The target was an HPt domain-containing protein from Paracoccaceae. Its site was a largely helical surface, mixing acidic and hydrophobic side chains, that extended to the end of the chain shown.

Target sequence: MAAITRLEPSESIAVDCSAVATLFRTHGSLLAEDVLMGHVEQITDRIAALDAAIGTPGCAPIAETARMLSGLATEIGLTSLAHTLTAVAQAETAGNHAAVPALWNRVKRIGDLSLVRLWDMPQLRM

Starting design, a 66-residue minibinder: EREREREREREKRELKKEIRELYRLYRELYEEYVASGGDEDLEKLLDEIHQLIKEAWEELIEVIRQ

Predicted complex (target, then binder):
Amino acid sequence: MAAITRLEPSESIAVDCSAVATLFRTHGSLLAEDVLMGHVEQITDRIAALDAAIGTPGCAPIAETARMLSGLATEIGLTSLAHTLTAVAQAETAGNHAAVPALWNRVKRIGDLSLVRLWDMPQLRM
Amino acid sequence: EREREREREREKRELKKEIRELYRLYRELYEEYVASGGDEDLEKLLDEIHQLIKEAWEELIEVIRQ
Repeated sequence: MAAITRLEPSESIAVDCSAVATLFRTHGSLLAEDVLMGHVEQITDRIAALDAAIGTPGCAPIAETARMLSGLATEIGLTSLAHTLTAVAQAETAGNHAAVPALWNRVKRIGDLSLVRLWDMPQLRM
Repeated sequence: EREREREREREKRELKKEIRELYRLYRELYEEYVASGGDEDLEKLLDEIHQLIKEAWEELIEVIRQ
């Protein structure tokens, strides 16, 4: 019997530390820190705004914003979040409105888990 | 409303500044820690700053989500 395996592996968070290291190598510590915090703020704020809007009748399409956020997430190594944001955009563009709520819940869960962990940057220990 | 939003923006700015200052302090002390061959007092101080960075970052996320 194996009432086990649901959700656990796909809810794990992948962070691409090489993307973060590249960001720091390219820009230096001070500028890279500002970029990271700015992206974190944009992603966090925009997810909250979209969450408030998605349940509203007449909500504008969200695919464009989801793609933009996926790009920001990719730049700071949040690979799982980026992939899930892209899936939201693809589902909406394809007219698969039934899939969007479940994918959006995944965006929120992955965002909650991943954004708070960026503070522990490996470059602090050079 | 508008007053609340201005307060939130100020809190975000102050937390970002605190985080940058803590990162700078951490990097500076880490170099001394390595140069000292692992001084025990510096290790303790680094752990404390590491914890402060974590707390400030978590607070920043919470403020953004308000």

The binder began with two helices against the site. The first faced the target's E33, D34, M37 and E41, while the second lay along its L115, V116 and W119 and reached T44 and D45. All structures and effects on binding described here were computed, not measured. Each mutant was made from the running best and compared with it, and mutations always refer to the binder.

With H50F, predicted binding held steady. The histidine, in the second helix, had hydrogen-bonded to the target's D120 and R125. Phenylalanine lost those bonds but kept the packing on the target's W119 and R125 and added L124, so nonpolar contact may have offset the loss. The starting design remained the running best.

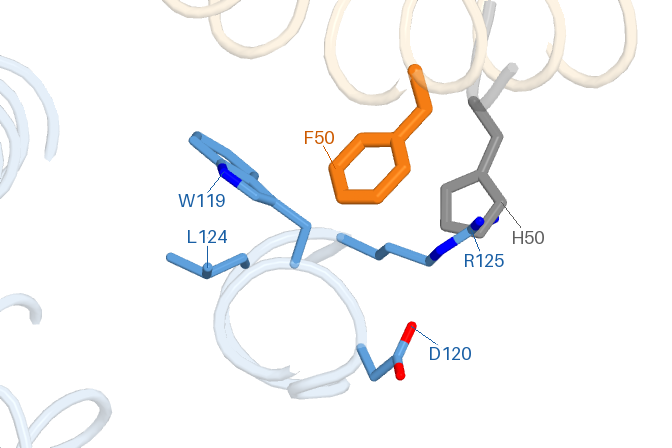
H50F beside the target's W119, D120, L124 and R125, with the old side chain gray, the new one orange and target residues blue. The close-ups each come from a single predicted structure, whose polar contacts are dashed; the discussion ignores those that don't recur across predictions.

Benchmarked against the running best, the K44E and W57Q mutant ranked higher for predicted binding. Both positions lay in the second helix, but 44 made no lasting contact with either side chain. Tryptophan had spread across the target's M37, V40, V116, L118 and W119; the smaller glutamine rested on L115, V116 and W119 and hydrogen-bonded to W119. The binder shifted, forming salt bridges from its K16 and R20 to the target's D45 and E41. Less bulk may have let it settle better, although neither mutation was tested alone. Both were carried forward.

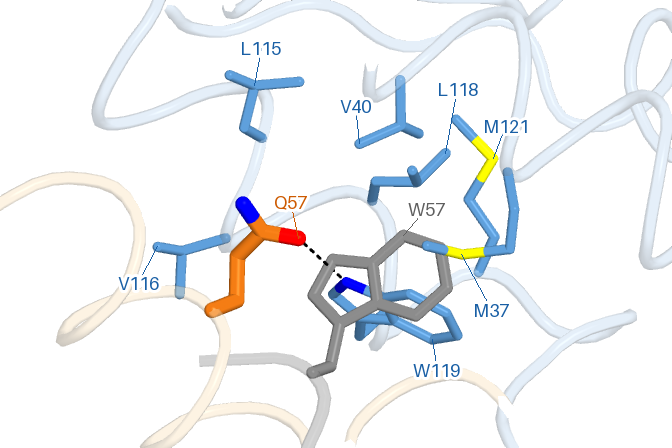
W57Q among the target's M37, V40, L115, V116, L118 and W119.

Once Q57R was introduced, the binder was predicted to hold the target more loosely. Arginine still touched the target's W119 but left L115 and V116, reaching instead to E33 and the backbone of L124 in a different binding arrangement. A charged side chain was probably a poor match for the hydrophobic patch. Glutamine stayed.

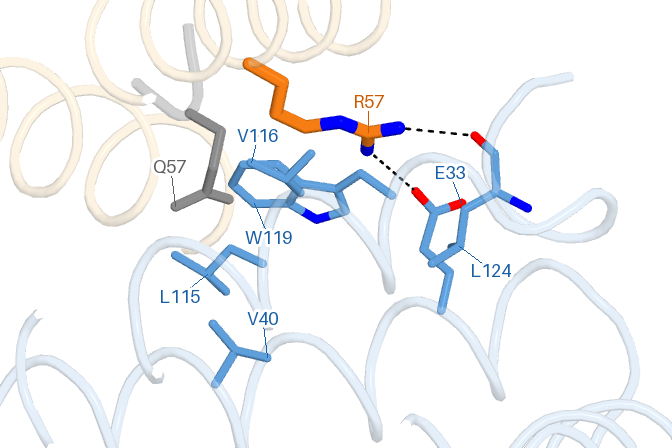
Q57R with the target's E33, L115, V116, W119 and L124.

With H50W, computed binding was about the same. Tryptophan gave up histidine's hydrogen bonds to the target's D120 and W119 backbone and lay against L124 and R125. The binder moved, and its K12 and K16 paired with the target's D112. As with phenylalanine, ring packing seemed a roughly even trade for hydrogen bonds, and histidine was retained.

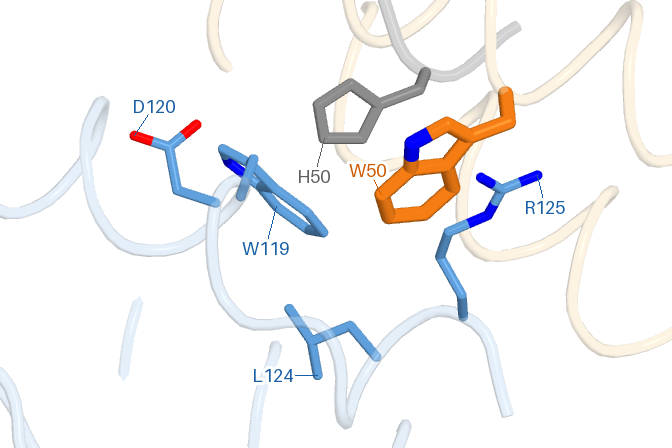
H50W near the target's W119, D120, L124 and R125.

Set against the running best, the Q57M mutant ranked higher for predicted binding. Methionine lost glutamine's hydrogen bond but kept contact with the target's L115, V116 and W119 and also reached V40. Flexible and nonpolar, it plausibly filled this patch without tryptophan's bulk or the polar tips of glutamine and arginine. This mutant became the running best.

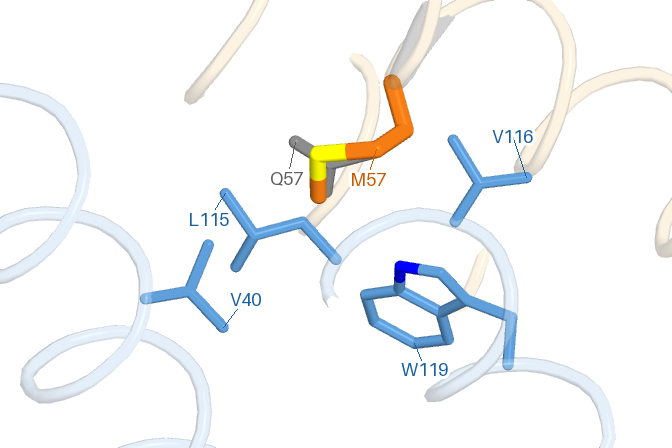
Q57M among the target's V40, L115, V116 and W119.

After I61T, the binder was expected to bind much as before. Isoleucine, a turn further along the second helix, had leaned on the target's D112, and threonine touched both D112 and L115. A small polar group was apparently tolerable at this border between charged and nonpolar surface. The mutation was not kept.

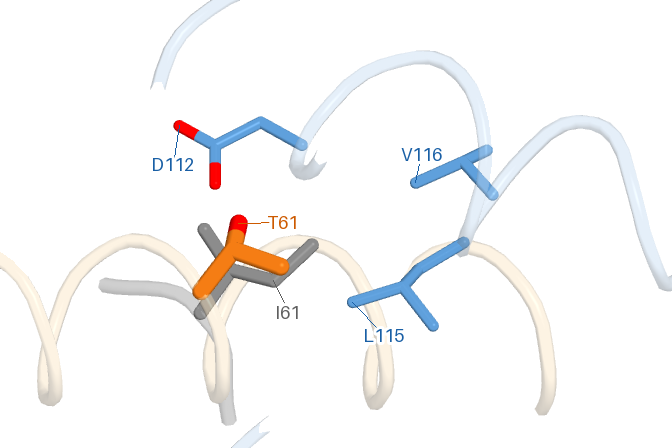
I61T next to the target's D112, L115 and V116.

With R24Q and Y26W, both in the first helix, predicted binding weakened. Glutamine settled against the target's E33, which arginine had only grazed. Tryptophan lay on the target's L124 and R125, abandoning tyrosine's packing and backbone hydrogen bond with M126. The salt bridge from the binder's D47 to the target's R125 also vanished. Disturbing the grip on the target's tail may have been costly, but the two effects could not be separated. Both mutations were dropped.

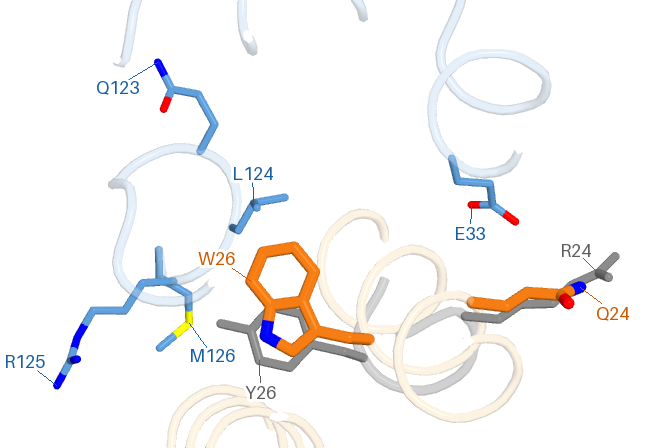
R24Q and Y26W with the target's E33, L124, R125 and M126.

Compared with the running best, the Y23F and I53A mutant ranked lower for predicted binding. In the first helix, phenylalanine kept tyrosine's contacts with the target's E33, W119 and L124 and added F24, L36 and M37. In the second, alanine still touched the target's W119, with less surface to offer than isoleucine. The binder's D47 again lost the target's R125. Either mutation could have been responsible, and neither was kept.

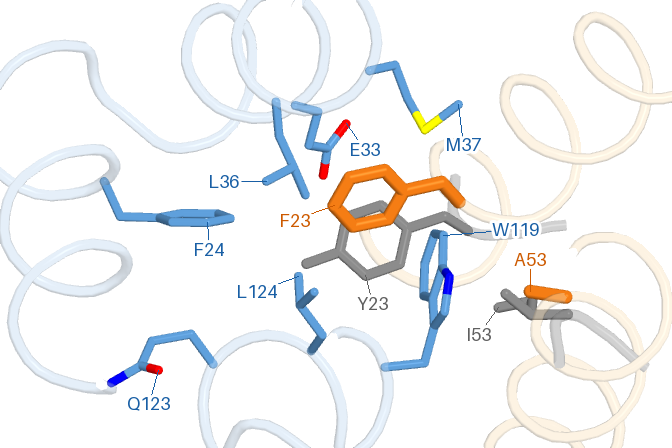
Y23F and I53A with the target's F24, E33, L36, M37, W119 and L124.

Once R27K was in place, the binder was predicted to bind more tightly. Arginine, in the first helix, had formed a salt bridge with the target's E33. Lysine turned to the target's M126, lying against it and hydrogen-bonding to its backbone, while the binder's Y26 moved its own hydrogen bond to the backbone of the target's R125. Holding the tail at adjacent residues was apparently worth more than the salt bridge. R27K was carried forward.

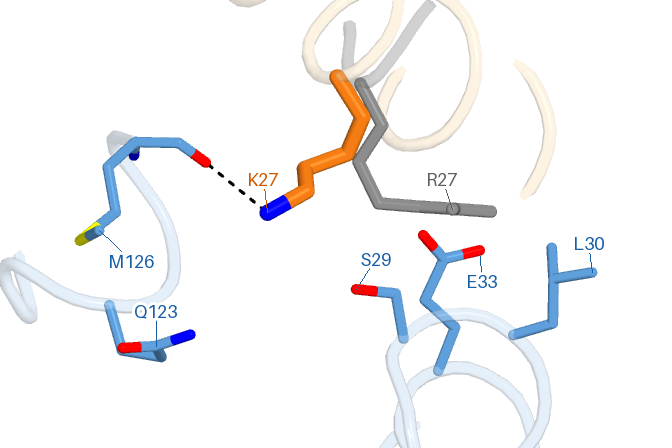
R27K with the target's E33, Q123 and M126.

With I53V, modelled binding held steady. Valine rested on the target's W119 just as isoleucine had, suggesting that one carbon fewer still covered the ring adequately. Isoleucine was retained.

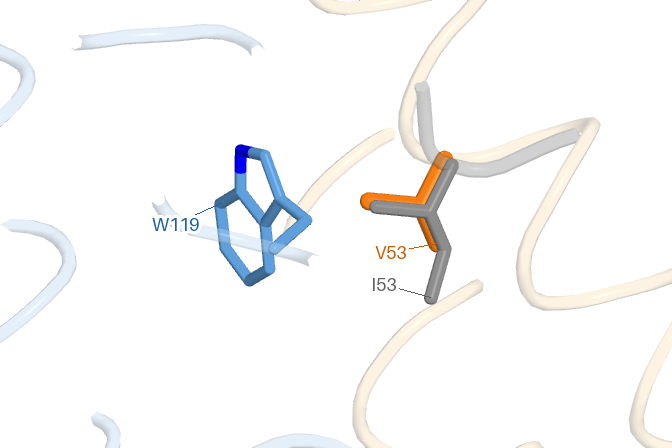
I53V against the target's W119.

Benchmarked against the running best, the K27N mutant ranked far lower for predicted binding. The shorter, neutral asparagine hydrogen-bonded to the target's E33 and let go of M126. The binder's Y23, Y30 and D47 also lost the target's L124, M126 and R125, respectively. Arginine and asparagine had both faced E33 and both trailed lysine, which suggested that engaging the tail mattered more here. Lysine stayed.

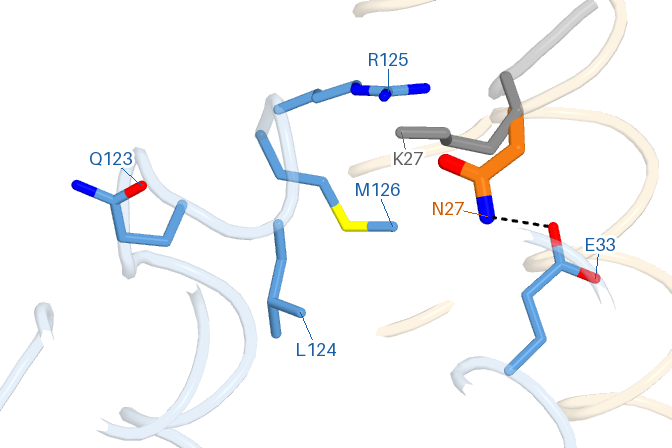
K27N with the target's E33, L124, R125 and M126.

After R20E, the binder was predicted to bind far more loosely. From the first helix, arginine had bridged the target's D34 and E41 while lying across M37. Glutamate lost both salt bridges and only brushed M37, and its negative charge probably repelled the two acids. The binder's K16 picked up the target's E41, but its K27 lost the hydrogen bond to the target's M126. The mutation was discarded.

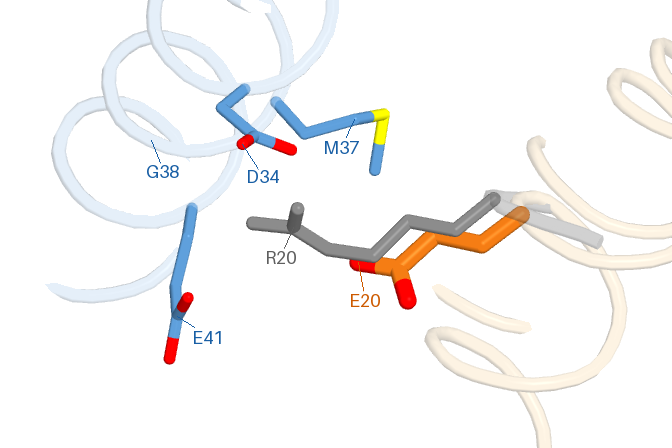
R20E facing the target's D34, M37 and E41.

With L60Y and I64V, both late in the second helix, predicted binding improved. Leucine had made no persistent contact, whereas tyrosine packed against the target's E41 and T44 and hydrogen-bonded to D45 and the E41 backbone. Valine kept isoleucine's contact with the target's T44 and added A48. A ring tipped with a hydroxyl seemed well suited to this polar surface, though the gain belonged to the pair. Both were carried forward.

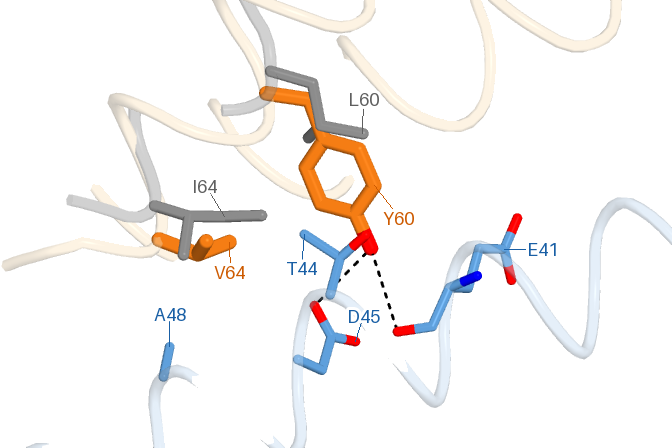
L60Y and I64V with the target's E41, T44, D45 and A48.

Set against the running best, the I61V mutant ranked lower for predicted binding. Valine touched the target's D112 and L115, as isoleucine did in this design, and the only contact lost was between the binder's K12 and the target's D45. The contacts offered no clear explanation, particularly as the similarly sized threonine had been tolerated earlier. Isoleucine stayed.

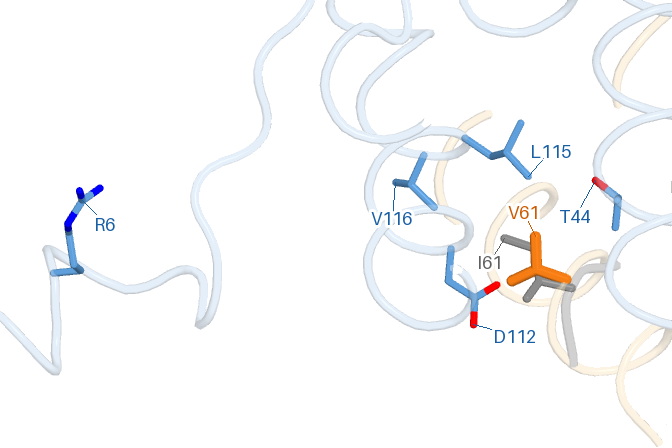
I61V near the target's T44, D112, L115 and V116.

Once V64A was introduced, the binder was expected to bind more tightly. Valine had pressed on the target's T44 and A48, whereas alanine only skimmed these and D45. The binder's K12 lost its packing on the target's D45, but its Y60 now packed there and its R65 reached the target's A48. The smaller side chain probably let its neighbours approach more closely. This mutant became the running best.

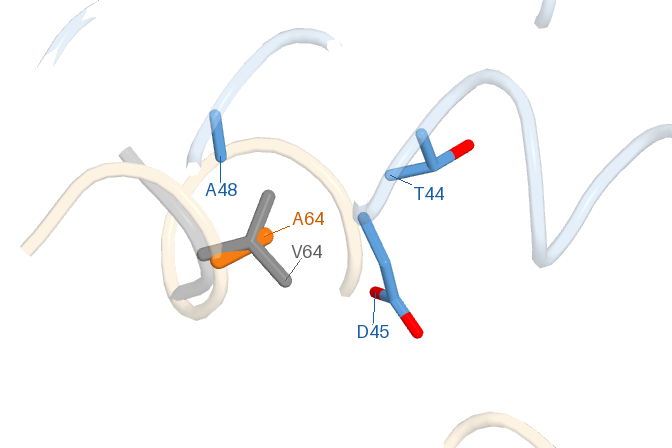
V64A opposite the target's T44, D45 and A48.

With K17Q, predicted binding was essentially unchanged. Neither side chain at this first-helix position made lasting contact with the target, which probably explained the indifference, although the binder's Y60 lost its packing on the target's D45. The mutation was not kept.

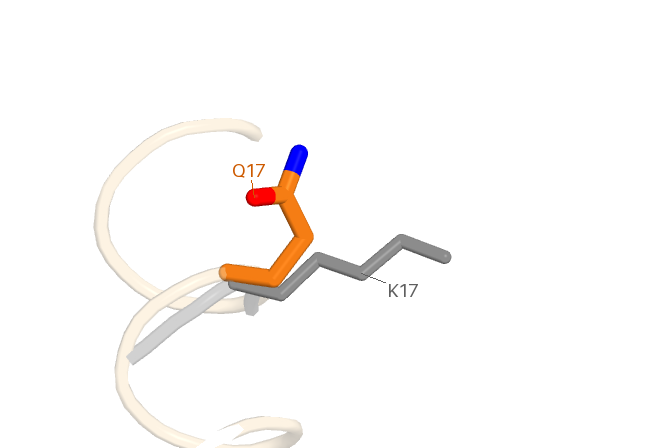
K17Q, with no target residue close enough to be drawn.

The best design overall carried R27K, K44E, W57M, L60Y and I64A. It ranked far above the starting design for predicted binding, and its interface was modelled with confidence.

Final design: EREREREREREKRELKKEIRELYRLYKELYEEYVASGGDEDLEELLDEIHQLIKEAMEEYIEVARQ

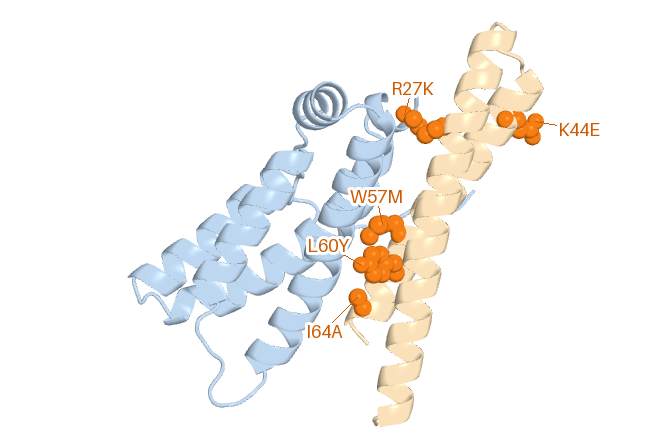
The final complex, with the target pale blue, the binder pale orange and the side chains that differ from the start as orange spheres.

The predictions favored a binder that met three parts of this target. On the hydrophobic patch of V40, L115, V116 and W119, they favored a flexible nonpolar side chain at binder position 57, methionine being the best tried, flanked by isoleucine or valine at 53 and isoleucine at 61. Along the target's acidic helix, they favored arginine at binder position 20 to bridge D34 and E41, and tyrosine at 60 together with a small residue at 64 to lie close to T44, D45 and A48. At the target's tail, they favored lysine at binder position 27 to hold M126, with the binder's Y26 and D47 engaging the target's R125. Binder position 50 accepted any of the three rings tried. The changes to avoid, by the same predictions, were an acid at binder position 20, arginine at 57, asparagine at 27 and valine at 61.